Client: The target is a bacterial DUF2185 domain-containing protein: MIEPWPFLDPRNVAVFTTQSVLENRAPILMVTHDEDDGSWQFLDGTVPKTEDGRIMGLEEIVSKDHSILELADLPEGWMAYRQTPLSPWKRMKHGSSNYEE

The starting nanobody is: QVQLQESGGGLVQAGGSLRLSCAASGNSSLLSKMGWYRQAPGKEREFVAAIWRDGMTVYADSVKGRFTISRDNAKNTVYLQMNSLKPEDTAVYYCASALGRYWGQGTQVTVSS

Predicted structure:
């Protein structure tokens, strides 16, 4: 169990990701905190195919990559991205743009 | 801020079908992503299916090909068509919005062999 828990969202809230991230075949390179309902998406920076979408718990995704804890204060309507897992997160105000990359 | 009311649960024999409904009301931005979760006795709540306002869908692998989620945006109602039901589908099914930030009270589905 991750302590302290810095997200306002519960540990078990559902988040959107892809099969490749879930299976550790791709890194998390893009994170969105959706403006309209506060939900989260964790992506490898590519445009996901519909059949590749998966739902996980928030604590599960954080356990895969602890750098996600830095983003607990990412505001609704914002995204964070990085070029590699070793790069710092860059934040920008964004809508539902994860399908445009 | 949202209200979610499930209906359509019941007892059905294995191989049968049920259709669940979820009537939703409240802040329409919070209803953009709606879906279904389930919890069997002694197990953790698990994701079943979700649908976006634009029609995009996501399914758990255990229900793909058997369950279909749909929505009627004019009625703010989401449906789960469950076909080829198995005893392991027995659970309380919860309607949810915003990927589980808001929940209904649940409806029991029991699949007998």
């Amino acid at each position: 169990m991750i302590e302290p828990w810095p997200f306002l969202d519960p540990r078990n809230v559902a988040v959107f990701t892809t099969q490749s991230v879930l299976e550790n075949r791709a890194p998390i390179l893009m994170v969105t905190h959706d403006e309209d309902d506060g939900s989260w998406q964790f992506l490898d920076g590519t445009v996901p195919k519909t059949e590749d979408g998966r739902i996980m718990g928030l604590e599960e995704i954080v356990s895969k990559d602890h750098s996600i804890l830095e983003l607990a204060d990412l505001p609704e309507g914002w995204m964070a991205y990085r070029q590699t897992p070793l790069s710092p997160w860059k934040r920008m105000k964004h809508g539902s743009s994860n399908y445009e990359e | 801020q949202v209200q979610l009311q499930e209906s359509g649960g019941g007892l059905v024999q294995a191989g049968g079908s049920l259709r669940l409904s979820c009537a939703a009301s409240g802040n329409s931005s919070l209803l953009s992503k709606m879906g279904w979760y389930r919890q069997a006795p002694g197990k953790e709540r698990e994701f079943v299916a979700a649908i976006w306002r634009d029609g995009m869908t996501v399914y758990a692998d255990s229900v793909k090909g058997r369950f279909t989620i749909s929505r009627d945006n004019a009625k703010n109602t989401v449906y789960l068509q469950m076909n080829s039901l198995k005893p392991e589908d027995t659970a309380v099914y919860y309607c949810a919005s915003a990927l589980g930030r808001y929940w209904g009270q649940g409806t029991q589905v029991t699949v007998s062999s």

Where do they meet?

Consultant: Every structure and binding verdict here comes from computation rather than experiment. Numbering runs sequentially along each chain, not by an antibody scheme.

The target offers an acidic stretch from D34 to D37 and a hydrophobic strand surface made of A14, V15, F16 and I55. The binder's CDR1 faces the acidic stretch, CDR2 lies against target F16 and R54, and CDR3 covers the strands and reaches target D9. Binder framework residues Y37 and F47 touch target A14 and I55, respectively. Each variant is compared with the parent sequence, meaning the best design so far.

Client: Briefly, what does G100I/R101N do to binding?

Consultant: It is predicted to impair it. In CDR3, G100 only grazes target V13, while R101 forms a salt bridge with target D9 and a hydrogen bond to the G38 backbone. The variant has no reliable pose. Losing the charge is a plausible cause, but so is replacing a flexible glycine.

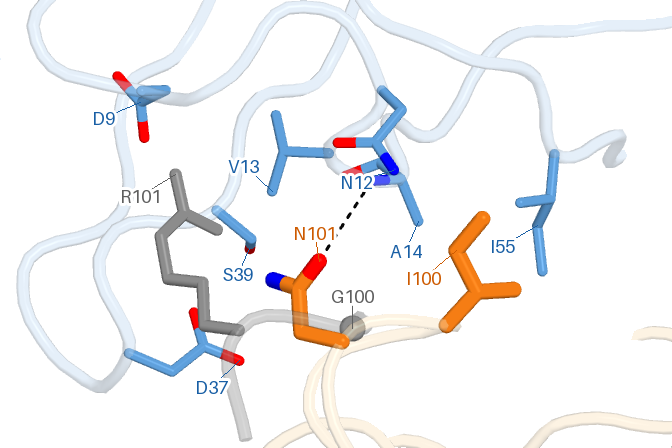
G100I/R101N near target D9, V13 and A14, with old side chains gray, new ones orange and target residues blue. Dashes in these pictures mark polar contacts in a single prediction; only those that persist from model to model count as bonds in the text.

Client: Is K33R/M56T favourable or unfavourable?

Consultant: Unfavourable, as modelled. K33 in CDR1 pairs with target D34, D36 and D37 and hydrogen-bonds to S39; M56 in CDR2 rests on target F16. The new contacts are uncertain. Arginine keeps the charge but may fit poorly, and threonine may fall short of the ring.

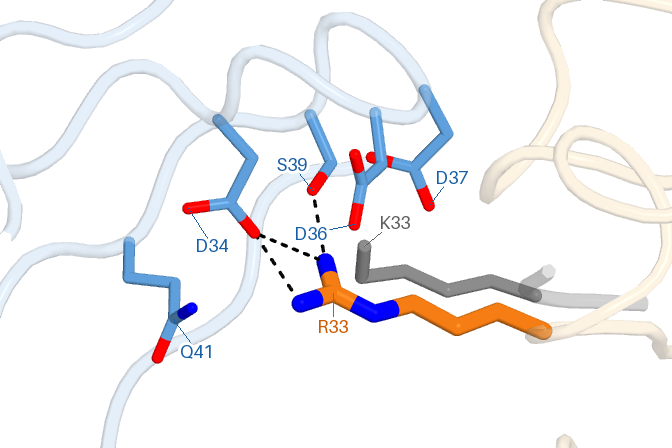
K33R beside target D34, D36, D37 and S39.

Client: Is binding preserved, improved or reduced following K33H/G100I?

Consultant: Reduced, in the prediction, and the variant cannot be placed with confidence. Histidine is shorter than lysine and mostly uncharged, so it probably serves the target's aspartates less well. G100I could also contribute.

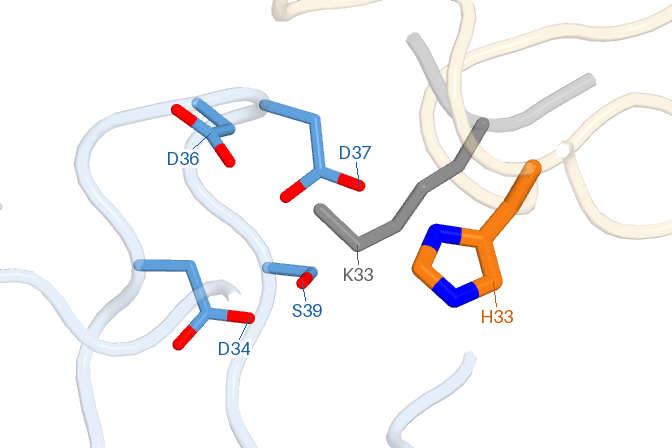
K33H with target D34, D36, D37 and S39.

Client: Does M56L/V58F outperform the parent sequence?

Consultant: No, it is expected to underperform. Both original CDR2 residues touch target F16, and V58 also meets target R54. The replacements remain hydrophobic, which suggests a problem of shape, though there is no dependable pose to confirm it.

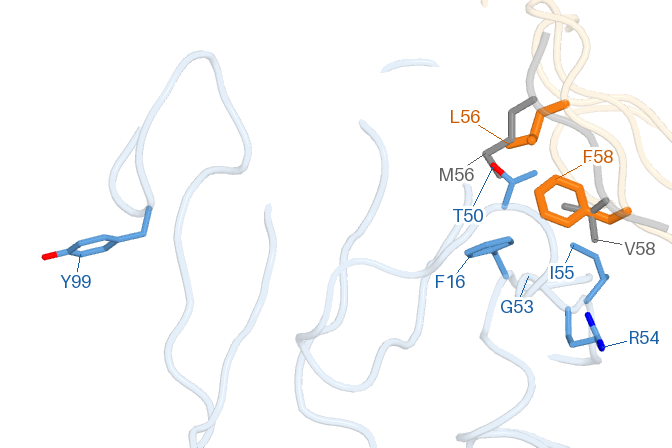
M56L/V58F near target F16, R54 and I55.

Client: Is S29V/L99V predicted to bind more strongly?

Consultant: No, it is predicted to bind more weakly. S29 in CDR1 hydrogen-bonds to the target's D36 backbone. L99 in CDR3 nestles among target A14, V15, S39 and I55, with a backbone hydrogen bond to A14. The variant's placement is unresolved, but valine removes a hydroxyl at one position and shortens the reach at the other, and either could matter.

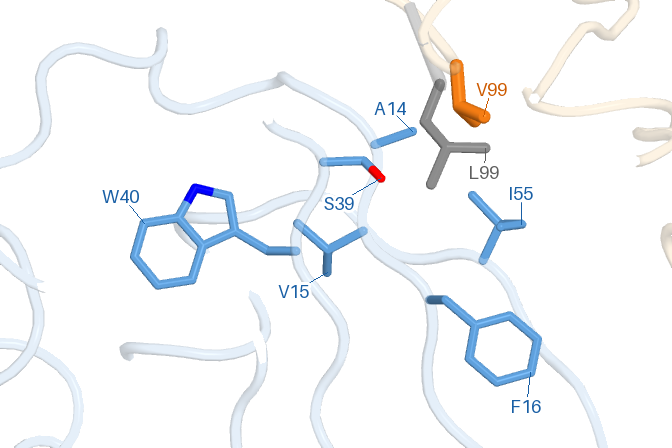
L99V overlaid on the parent's pose, among target A14, V15, S39 and I55.

Client: How about M56V/L99I and binding?

Consultant: Computed binding is impaired. No trustworthy contacts emerge to compare with those the parent makes on the target's strands. Both new side chains branch next to the backbone, which may suit that surface less well than methionine and leucine do.

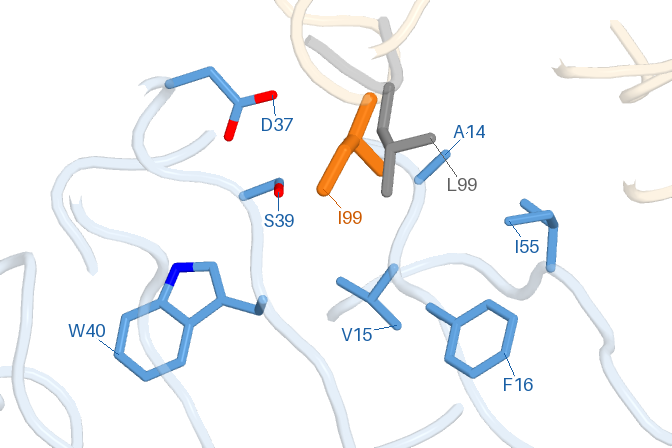
L99I overlaid on the parent's pose, near target A14, V15, F16 and I55.

Client: Would you call S29Y/L99I favourable or unfavourable?

Consultant: Unfavourable, by prediction, with no settled pose. Tyrosine puts a bulky ring where serine meets target D36, and isoleucine changes the shape facing the strands. L99I recurs in poorer variants, but always with another replacement, so its share is unclear.

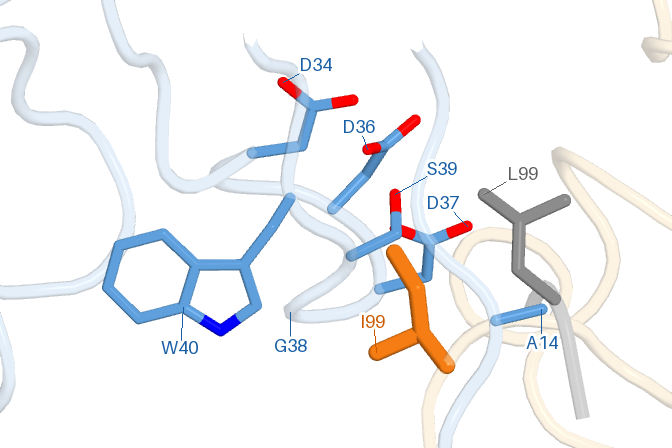
L99I overlaid on the parent's pose, with target A14, D37, S39 and W40.

Client: Does V58D/R101K preserve, improve or reduce binding?

Consultant: It reduces predicted binding and leaves the pose in doubt. Aspartate might pair with target R54, but it also puts a charge where valine touches target F16. Lysine stays positive, yet may not engage both target D9 and G38 as arginine's broader tip does.

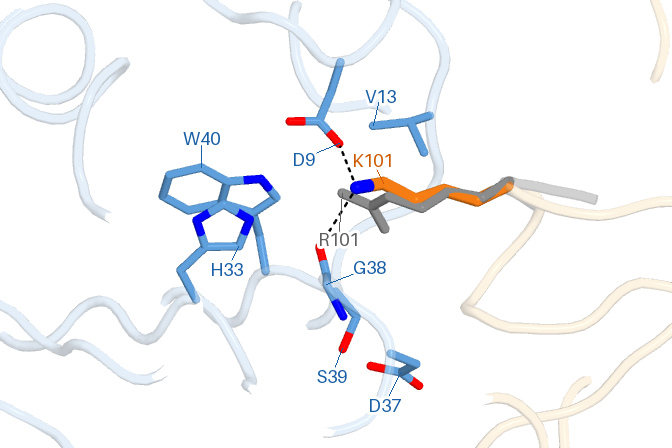
R101K near target D9, V13 and G38.

Client: Does S32I/G100L do better than the parent sequence?

Consultant: No, it does worse in the modelling. Isoleucine cannot keep the side-chain hydrogen bond from CDR1's S32 to target D36, and leucine adds bulk near target V13. Without a credible pose, both remain possible explanations.

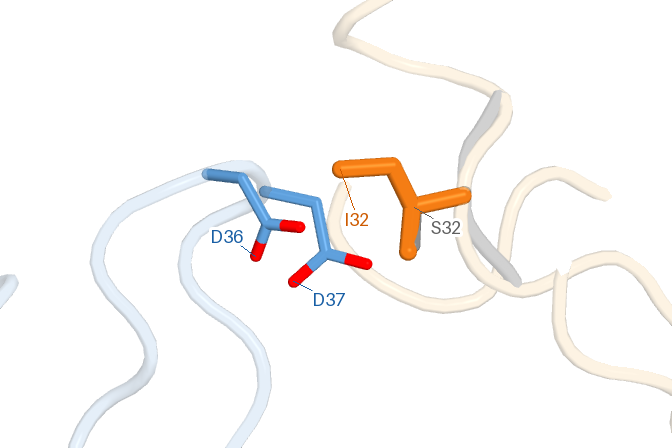
S32I overlaid on the parent's pose, beside target D36 and D37.

Client: Should K33R/L99S bind more strongly?

Consultant: No, weaker binding is expected, and its contacts cannot be assigned. The pair alters the lysine among the target's aspartates and swaps the leucine on the strands for a small polar residue, which probably leaves hydrophobic surface uncovered.

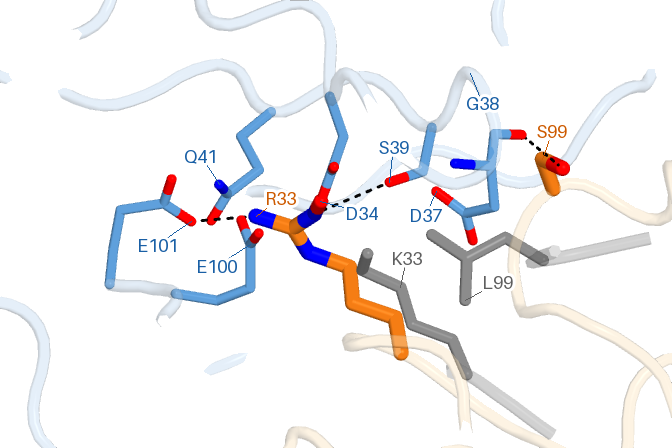
K33R/L99S with target D34, D37, G38 and S39.

Client: In brief, how does S29R/S32N affect binding?

Consultant: It improves predicted binding. Binder R29 trades serine's hydrogen bond to the target D36 backbone for a salt bridge with that residue. Binder N32 holds no steady contact, and K33 loses its own bridge to D36. Extra positive charge by the acidic loop may outweigh those losses, though neither replacement is tested alone. Both enter the parent sequence.

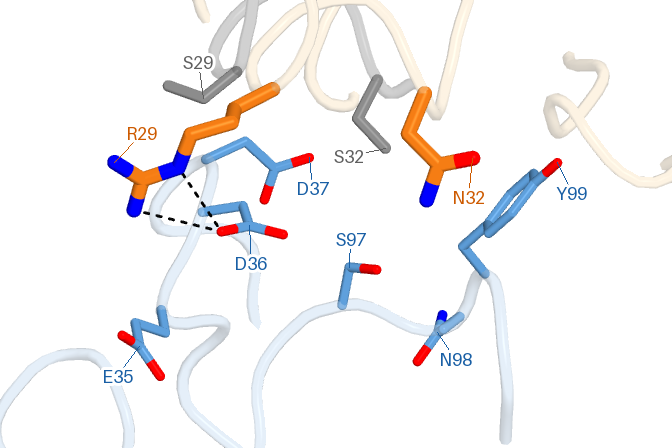
S29R/S32N near target E35, D36 and D37.

Client: Is R53T/M56Y favourable or unfavourable on that background?

Consultant: Favourable, as computed. In CDR2, R53 only brushes target Y99, and T53 has no lasting contact. Binder Y56 keeps methionine's contact with target F16, adds T50 and Y99, and hydrogen-bonds to the T50 and G53 backbones. That points to tyrosine's ring and hydroxyl, but R53T may help too. Both are carried forward.

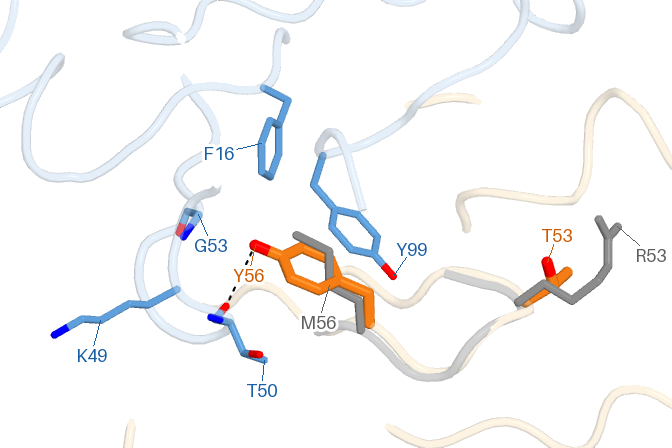
R53T/M56Y with target F16, T50, G53 and Y99.

Client: Following L99M, is binding preserved, improved or reduced?

Consultant: Improved, the prediction says. Methionine retains target A14, V15, S39 and I55 and also reaches F16. The backbone hydrogen bond to A14, absent in the current parent, returns. Elsewhere, binder R101 gains packing against target G38, while binder V58 loses touch with F16. A flexible, unbranched chain seems to fit this surface better, and L99M joins the parent sequence.

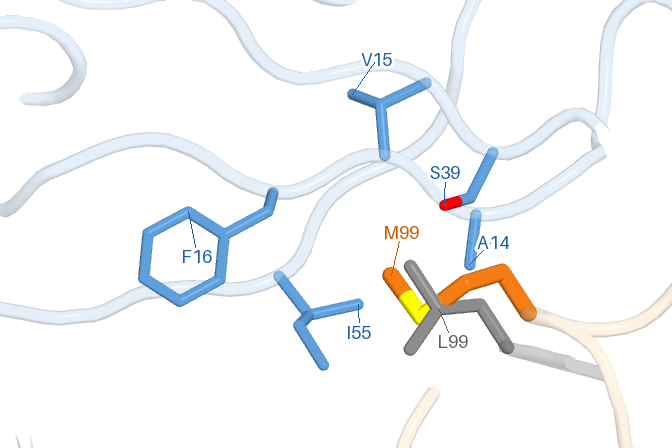
L99M among target A14, V15, F16, S39 and I55.

Client: Does M99I outperform that parent sequence?

Consultant: No, it is predicted to underperform by a wide margin. Methionine's fit across the strands gives way to an uncertain pose. This replacement comes alone, so hydrophobicity is evidently not enough here. Isoleucine's shorter reach or early branch may spoil the packing or the backbone bond to target A14.

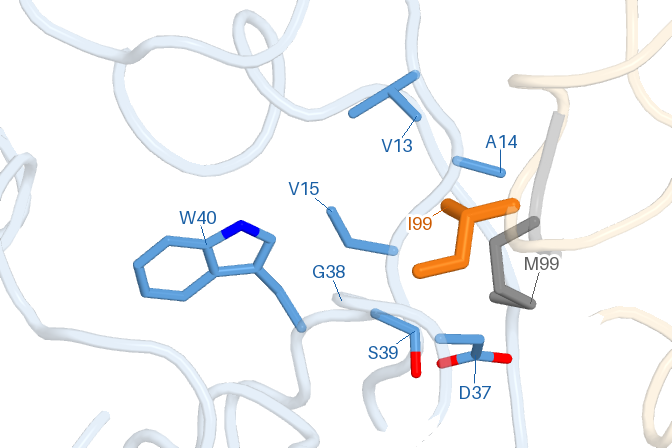
M99I overlaid on the parent's pose, near target A14, V15 and S39.

Client: Is Y56F/R101S predicted to bind more strongly?

Consultant: No, far more weakly by prediction, with no convincing placement. Phenylalanine lacks the hydroxyl that presumably bonds to the target's T50 backbone. Serine gives up arginine's salt bridge to target D9 and probably its contacts with V13 and G38. The two effects cannot be separated.

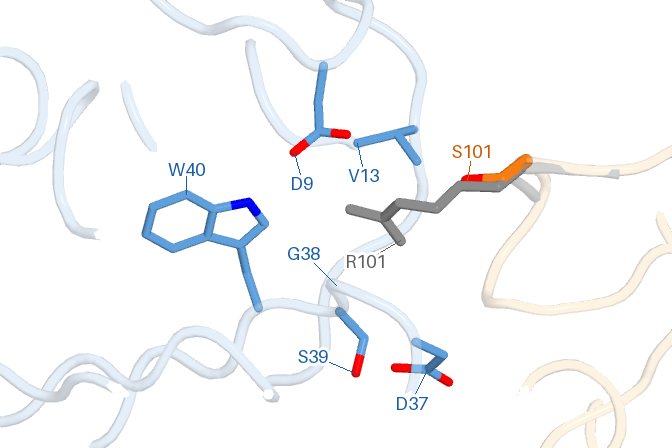
R101S overlaid on the parent's pose, with target D9, V13 and G38.

Client: What does W52D/V58W do to binding?

Consultant: It greatly impairs modelled binding. In this parent's CDR2, W52 leans on target I55, and V58 on target R54 and I55. The new arrangement is unclear, but aspartate would bring charge to a hydrophobic patch, and tryptophan may be too large for valine's space.

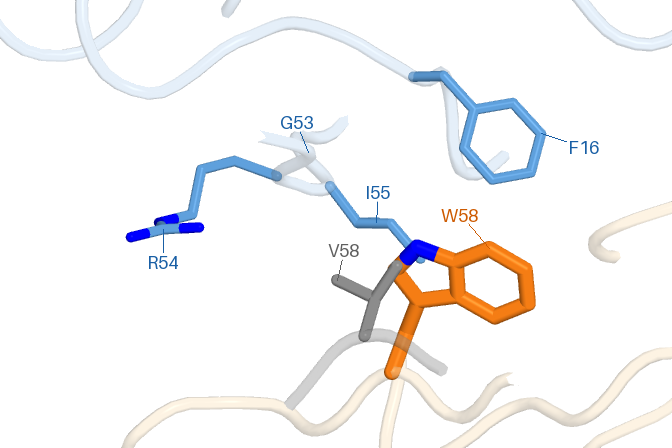
V58W beside target F16, G53, R54 and I55.

Client: Which design comes out best overall?

Consultant: The one carrying S29R/S32N/R53T/M56Y/L99M. Its predicted binding is far better than the starting design's, although confidence in its interface is only moderate. Its sequence is: QVQLQESGGGLVQAGGSLRLSCAASGNSRLLNKMGWYRQAPGKEREFVAAIWTDGYTVYADSVKGRFTISRDNAKNTVYLQMNSLKPEDTAVYYCASAMGRYWGQGTQVTVSS

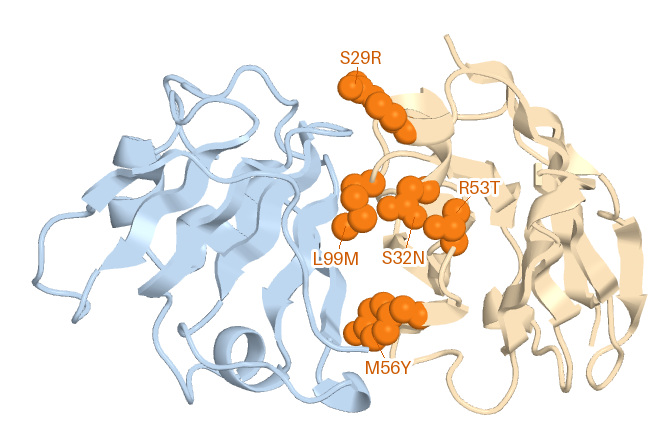
The whole final complex, with the target pale blue, the binder pale orange and side chains that differ from the start as orange spheres.

Client: So what does this target want from a binder?

Consultant: The predictions favour hydrophobic packing on the strands, flanked by positive charges. Binder position 99 has the clearest evidence: methionine beats both leucine and isoleucine in single replacements, spanning target A14, V15, F16 and I55. Binder Y37, F47, W52 and a compact V58 surround it, and tyrosine at 56 supplies both a ring for target F16 and a hydrogen bond to T50.

For the acidic regions, the favoured design has K33 against target D34 and D37, and R101 against target D9. Its R29 sits by target D36, though in the final model it bonds to the backbone instead of forming a salt bridge.

The predictions argue against isoleucine at binder position 99. More tentatively, since these replacements come in pairs, they discourage valine or serine there, replacing K33 or R101 even with the same charge, aspartate at 52 or 58, large rings at 58, and bulky residues in place of G100.